Editing a nanobody against an archaeal DUF5615 domain-containing protein

The target is a DUF5615 domain-containing protein from Archaea: MKFKIDENLPFILKKLIEKEGNFEVDSVYYEGLAGITDIRLLEVCFKEKRILITLDTDFITTDQSHYGIIILRSRKQGKNAIRALFTDFLNNFTLEESKKKITIIEPTQIRIRND

The starting binder is this nanobody, numbered sequentially rather than by an antibody scheme: EVQLVESGGGLVQPGGSLRLSCAASGRLPSNSDRAWYRQAPGKGRELVAGIALGDRTKYADSVKGRFTISRDNAKNTLYLQMNSLRPEDTAVYYCAATRMVTVLGVPFNEEDFDYWGQGTLVTVSS

This is the structural model for those sequences.
């Protein structure tokens, strides 16, 4: 499975994903896609068969085709809060379960939309 | 477009029972989160009951033991069985839904719901 981490997310998430298994992870920032629109970002992810990982809650209501979207919704901004939130998700879910779904990870709940 | 239509409201005496229904149409997954909210005159809207994946439920303390939320996934219909009704249960009852499924936690925050019905009036009076 392949992932793309949005430009506003800490790079530690790449390491956390790679630790879970034989997953390929790239980054909007390191792929030279900084400033890309939401519509175009999701097009790139779909063409590459990548699950998008983002902070952007605008994706919650998208009807655009995708290969999976993981949305981290944290009240606290910062590397440690986002790392903790994602770590808690990994303790309860496999990354395979996010394929072709919209998954919203929040401090008190995890919600999904099957697409 | 998702639409929610409530029915089953009316006038009932204290101690009586009513069953509310909410029929959903449009692209709304049958296993996604549902809730009943109510708004009494002069008050804010409050959660009455919510239901999530695996029939995990949450009830307001004021209705616990008297109200039961349930659903029929085949009909995409949500129900609220209201027993031992009291005058303070008088309110407009709203059906709320989202395409999201809560798989961990049971918070049922009002902002988590994207679709709302027009409401059905329940009056509990002698």
């Amino acid at each position: 499975m392949k992932f793309k981490i949005d430009e506003n997310l800490p790079f530690i998430l790449k390491k956390l994903i790679e630790k879970e298994g034989n997953f390929e992870v790239d980054s909007v920032y390191y792929e030279g896609l900084a400033g890309i629109t939401d519509i175009r970002l999701l097009e790139v992810c779909f063409k590459e068969k990548r699950i998008l990982i983002t902070l952007d809650t605008d994706f919650i209501t998208t009807d655009q085709s995708h290969y999976g979207i993981i949305i981290l919704r944290s009240r606290k901004q910062g590397k440690n809060a986002i790392r903790a939130l994602f770590t808690d998700f990994l303790n309860n879910f496999t990354l395979e379960e996010s394929k072709k779904k919209i998954t919203i990870i929040e401090p008190t709940q995890i919600r999904i939309r099957n697409d | 477009e998702v639409q929610l239509v409530e029915s089953g409201g009316g006038l009932v005496q204290p101690g009586g029972s009513l069953r509310l229904s909410c029929a959903a149409s449009g692209r709304l997954p049958s296993n996604s989160d549902r809730a009943w909210y109510r708004q009494a005159p002069g008050k804010g809207r409050e959660l009455v009951a919510g239901i999530a994946l695996g029939d995990r439920t949450k009830y307001a303390d004021s209705v616990k033991g008297r109200f039961t939320i349930s659903r029929d996934n085949a009909k995409n219909t949500l129900y609220l069985q209201m027993n031992s009704l009291r005058p303070e249960d008088t309110a407009v009852y709203y059906c709320a839904a989202t395409r999201m499924v809560t798989v961990l936690g049971v918070p049922f925050n009002e902002e988590d719901f994207d679709y709302w019905g027009q409401g059905t009036l329940v009056t509990v009076s002698s």

All structures and binding changes described here are computational predictions, not experimental observations.

The first step is V101W, in the binder's CDR3 loop, and its predicted effect on binding is neutral. Tryptophan keeps valine's backbone hydrogen bond to target I112 and adds packing against target N114. However, binder R99 loses its contacts with target D63 and R113, and binder T102 leaves target R111, which may cancel the gain. The parent sequence, meaning the best design so far, keeps valine.

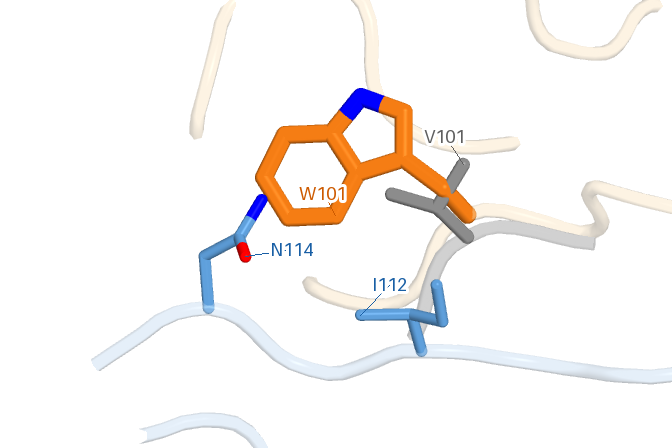
V101W beside target I112 and N114, with the old side chain gray, the new one orange and target residues blue. In every panel, a dashed line is a polar contact in that particular model; the text counts only contacts that most of the models share.

The predicted outcome of M100F, also in CDR3, is improved engagement of the target. Methionine rests against target I102, I104, R111, I112 and R113. Phenylalanine keeps these neighbors and reaches target I60, suggesting that its ring fills this largely hydrophobic patch better. Binder R27 also gains a salt bridge to target D63. M100F joins the parent sequence.

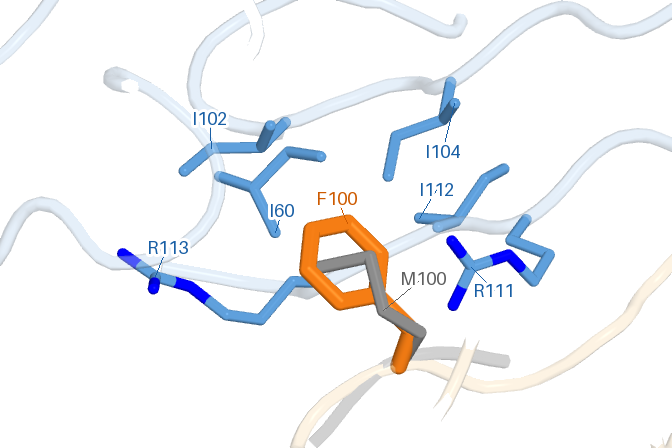
M100F among target I60, I102, I104, R111, I112 and R113.

For the T102Y variant in CDR3, we'd expect binding to be far weaker than the parent sequence's. Threonine lies against target R111, whereas the tyrosine variant cannot be placed reliably on the target. The ring may be too bulky, but that is only a guess. Threonine stays.

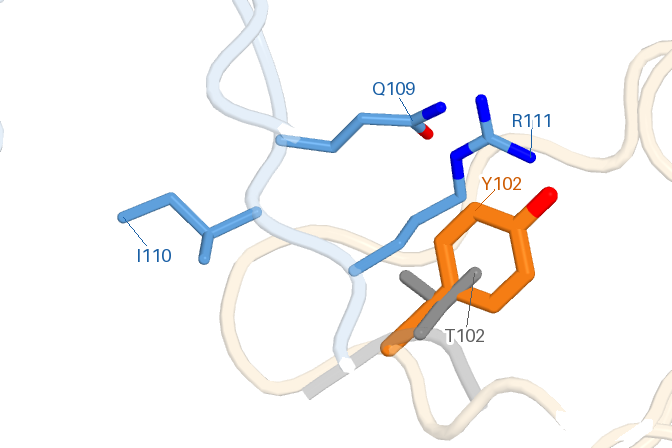
T102Y near target Q109, I110 and R111.

Should the binder carry V101I, N109D and D112Y in CDR3, its affinity is predicted to fall sharply. Binder I101 keeps the backbone bond to target I112, and binder D109 trades a glancing contact with target Q109 for a salt bridge to target R111. Binder Y112 hydrogen-bonds to target R73 and E106 but gives up aspartate's salt bridges to target R73 and R111. The binder's R27 bridge also disappears. No single edit can be blamed, and none is kept.

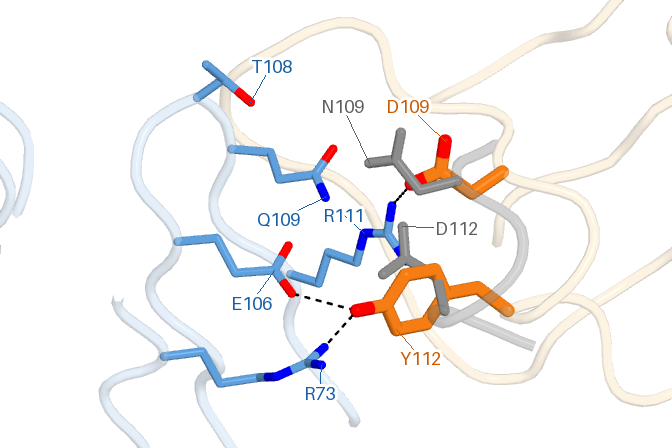
D112Y and N109D with target R73, E106, T108, Q109 and R111.

G105T, P107N and N109L together in CDR3 give what is expected to be a poorer binder than the parent sequence. Position 105 still only grazes the target, binder N107 gains hydrogen bonds to target T108 and Q109, and binder L109 makes no lasting contact. Despite further gains nearby, binder L104 loses its backbone bond to target I110, so the loop may sit less well. All three edits are dropped.

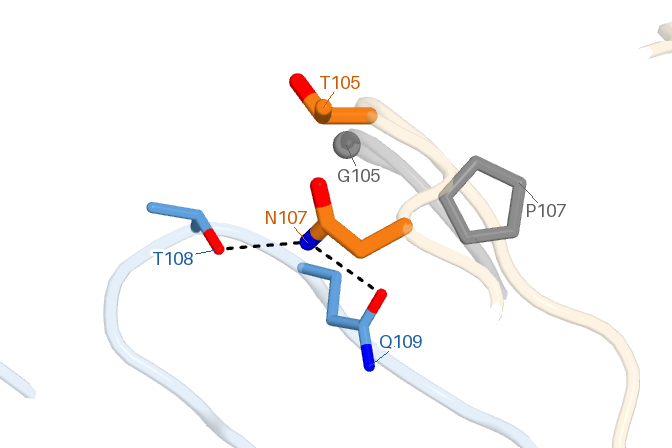
P107N and G105T beside target T108 and Q109.

The binder is next changed by F100W, and the model predicts impaired binding. Tryptophan touches the same target residues as phenylalanine, but binder R27 and R99 lose their salt bridges to target D63, and binder D112 loses a backbone hydrogen bond with target R111. The larger ring probably fits at its neighbors' expense. Phenylalanine stays.

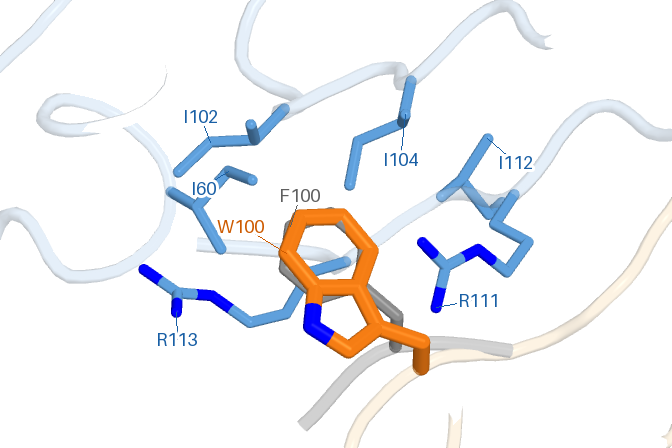
F100W among target I60, I102, I104, R111, I112 and R113.

The next step, G105L, is predicted to be strongly unfavorable for binding. Glycine only brushes target T108 and Q109, yet with leucine no dependable bound arrangement emerges. Glycine permits tight spacing and unusual backbone angles, and the loop may need either. The edit is discarded.

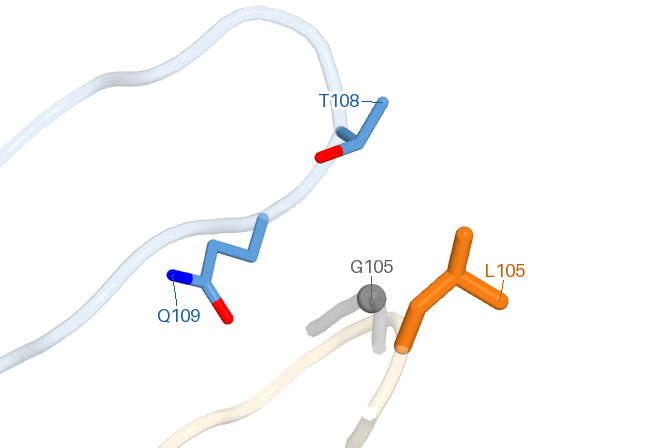
G105L beside target T108 and Q109.

The computed outcome of D112F is a loss of engagement. Aspartate forms salt bridges with target R73 and R111 and a hydrogen bond with target Q109, while phenylalanine merely leans on target E106 and R111. Removing a negative charge near target E106 apparently does not repay the lost polar bonds. Aspartate stays.

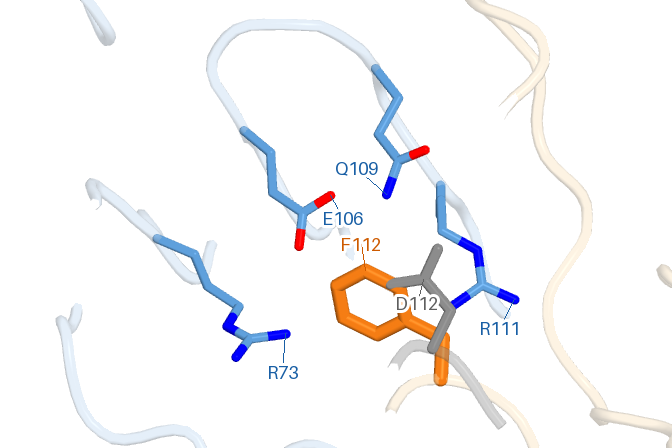
D112F with target R73, E106, Q109 and R111.

For the F100L variant, we'd expect weaker binding than the parent sequence's. Leucine still meets target I104, R111 and R113 but no longer reaches target I60, I102 or I112. Taken with methionine and tryptophan, this suggests a patch that phenylalanine matches in both size and shape, and phenylalanine is retained.

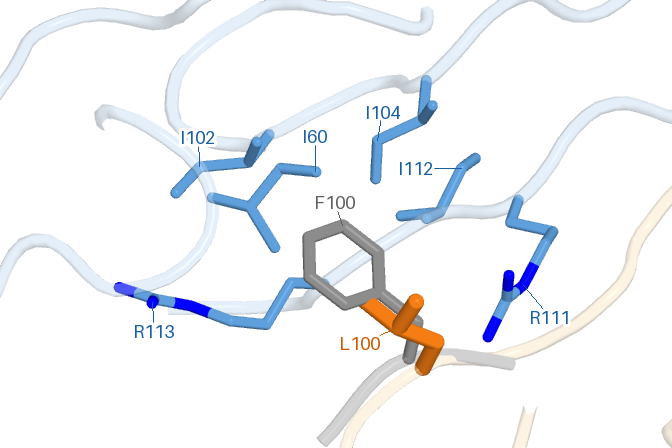
F100L among target I60, I102, I104, R111, I112 and R113.

Should the binder carry R99W in CDR3, its modelled affinity falls. Tryptophan preserves packing against target R113 and removes the positive charge beside it, but it cannot form arginine's salt bridge to target D63. Binder R27 loses its bridge there too. The charge pairing seems worth more than the relief from repulsion, and arginine stays.

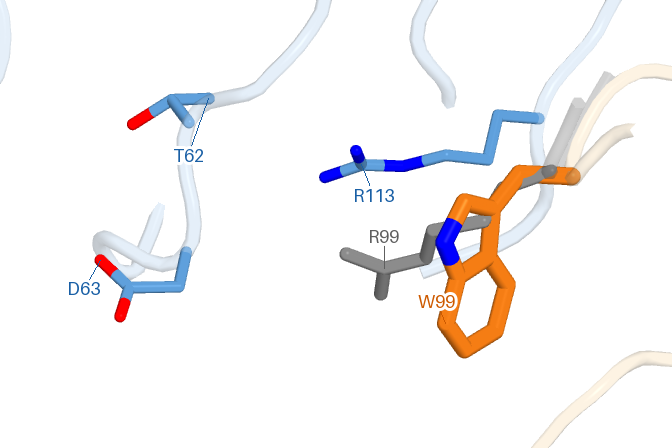
R99W near target T62, D63 and R113.

With G105V, the binder is expected to be far poorer than the parent sequence. As with leucine, replacing the lightly touching glycine leaves no trustworthy model of the complex. Even this smaller side chain seems to disturb the loop, and glycine stays.

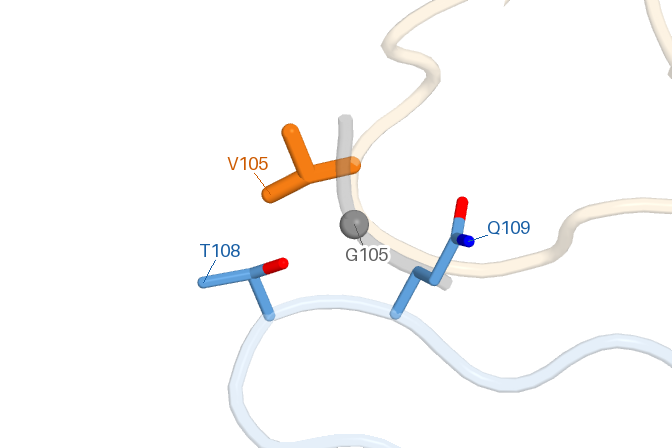
G105V beside target T108 and Q109.

The binder is then changed by T98S, L104I and P107S in CDR3, and what follows is a predicted enhancement of binding. Binder S98 turns a faint contact with target R111 into a hydrogen bond, and binder S107, where proline only skimmed the surface, hydrogen-bonds to target T108 and Q109. Binder I104 keeps leucine's contacts with target N92 and I110 and adds target F93. The binder's R27 bridge is lost. Any of the edits could supply the gain, and all three enter the parent sequence.

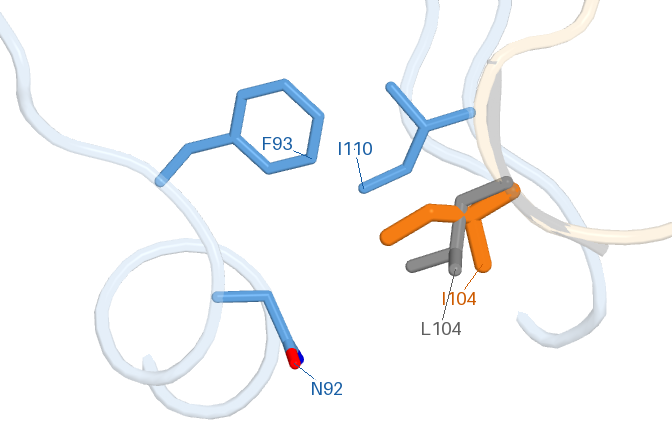
L104I with target N92, F93 and I110.

The next step is D33Y, in CDR1, and its predicted effect is strongly unfavorable. Aspartate hardly meets target R111, and tyrosine has no stable target contact. Binder S98 and S107 each lose a hydrogen bond, to target R111 and Q109 respectively, so the damage may be indirect, through the positioning of CDR3. Aspartate stays.

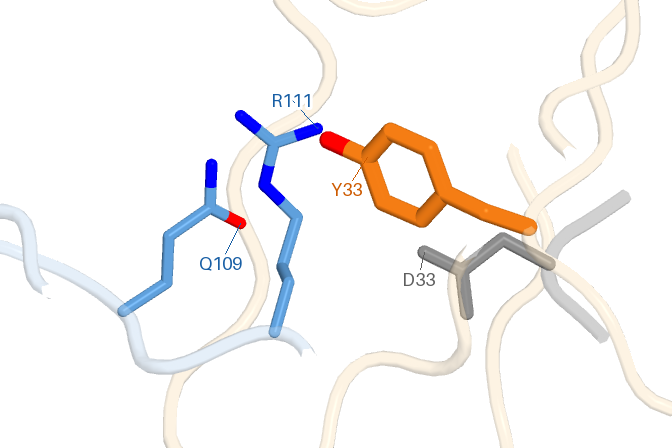
D33Y with target Q109 and R111.

The predicted outcome of D33G, I104V and S107G together is a large loss of engagement. Binder G33 makes no lasting contact, the shorter V104 holds target I110 but loses target N92 and F93, and binder G107 keeps only a backbone bond to target Q109. Binder S98 again loses its bond to target R111. These losses cannot be weighed separately, and no edit is kept.

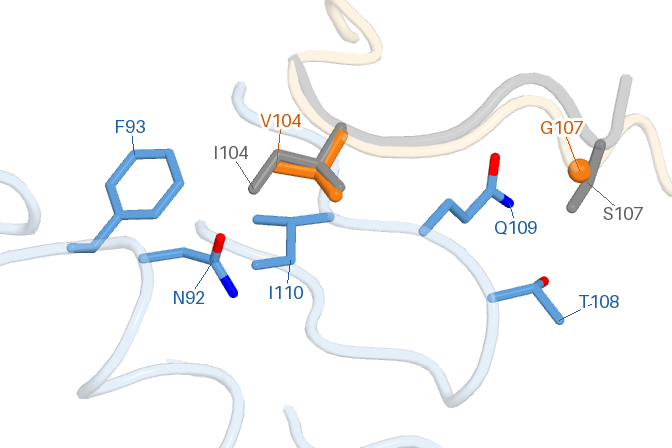
I104V and S107G with target N92, F93, T108, Q109 and I110.

For the V106L variant in CDR3, we'd expect stronger binding than the parent sequence's. Valine just grazes target Q109 and leucine has no persistent target contact, so the contacts do not explain the gain. V106L is carried forward.

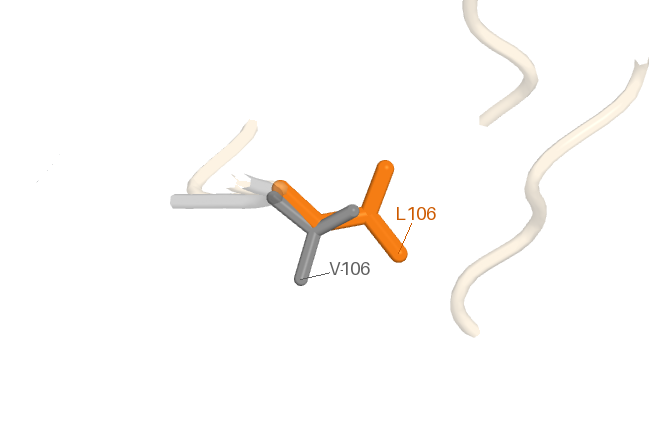
V106L, with no target residue close enough to be drawn.

Should the binder carry V101D, T102Q and I104E, its affinity is predicted to drop steeply. The backbone bonds to target I112 and I110 survive, and binder Q102 adds packing against target Q109. However, binder E104 loses target N92 and F93 and brings a negative charge near target D88. Putting charge on a hydrophobic contact is a plausible cause, though this step does not isolate it. The edits are dropped.

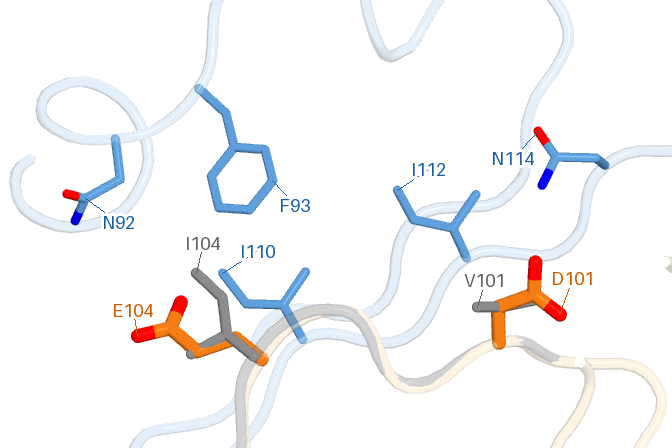
I104E and V101D with target N92, F93, I110, I112 and N114.

S32T in CDR1, together with V101I and D112Y, gives a binder predicted to be on par with the parent sequence. Position 32 stays off the target, and position 101 keeps its backbone bond. Binder Y112 again swaps salt bridges for hydrogen bonds to target R73 and E106, while binder E111 gains a bridge to target R73 that may compensate. The earlier large loss with V101I and D112Y might therefore reflect N109D, but the surrounding sequence differs too. The parent sequence is unchanged.

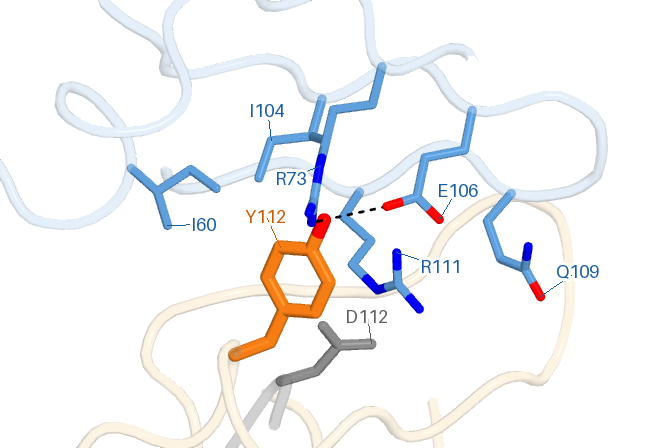
D112Y with target I60, R73, I104, E106, Q109 and R111.

The best design carries T98S, M100F, L104I, V106L and P107S, has a confidently modelled interface, and is predicted to bind far better than the start: EVQLVESGGGLVQPGGSLRLSCAASGRLPSNSDRAWYRQAPGKGRELVAGIALGDRTKYADSVKGRFTISRDNAKNTLYLQMNSLRPEDTAVYYCAASRFVTVIGLSFNEEDFDYWGQGTLVTVSS

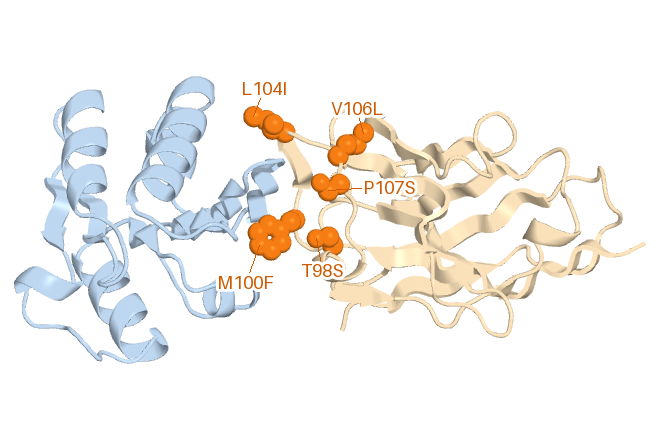
The final complex, with the target pale blue, the binder pale orange and side chains that differ from the start as orange spheres.

The predictions favor a binder whose CDR3 pairs its backbone with the target strand at I110 and I112, using binder positions 101, 103 and 104. Hydrophobic side chains of the right size support that pairing. Phenylalanine at binder position 100 does better than methionine, leucine or tryptophan, while binder V103 and I104 cover target F93 and I110. Around this core, the predictions favor binder R99 facing target D63, and a polar group at binder position 112, such as aspartate, facing target R73 and R111. Serines at binder positions 98 and 107 are favored as a set with binder I104, and leucine at 106 helps for reasons the contacts do not reveal.

The predictions argue against replacing binder G105, placing tyrosine at binder positions 33 or 102, or trading the charged residues for tryptophan at 99 or phenylalanine at 112. Less certainly, since the evidence comes from combined edits, they also disfavor a shorter or acidic side chain at binder position 104.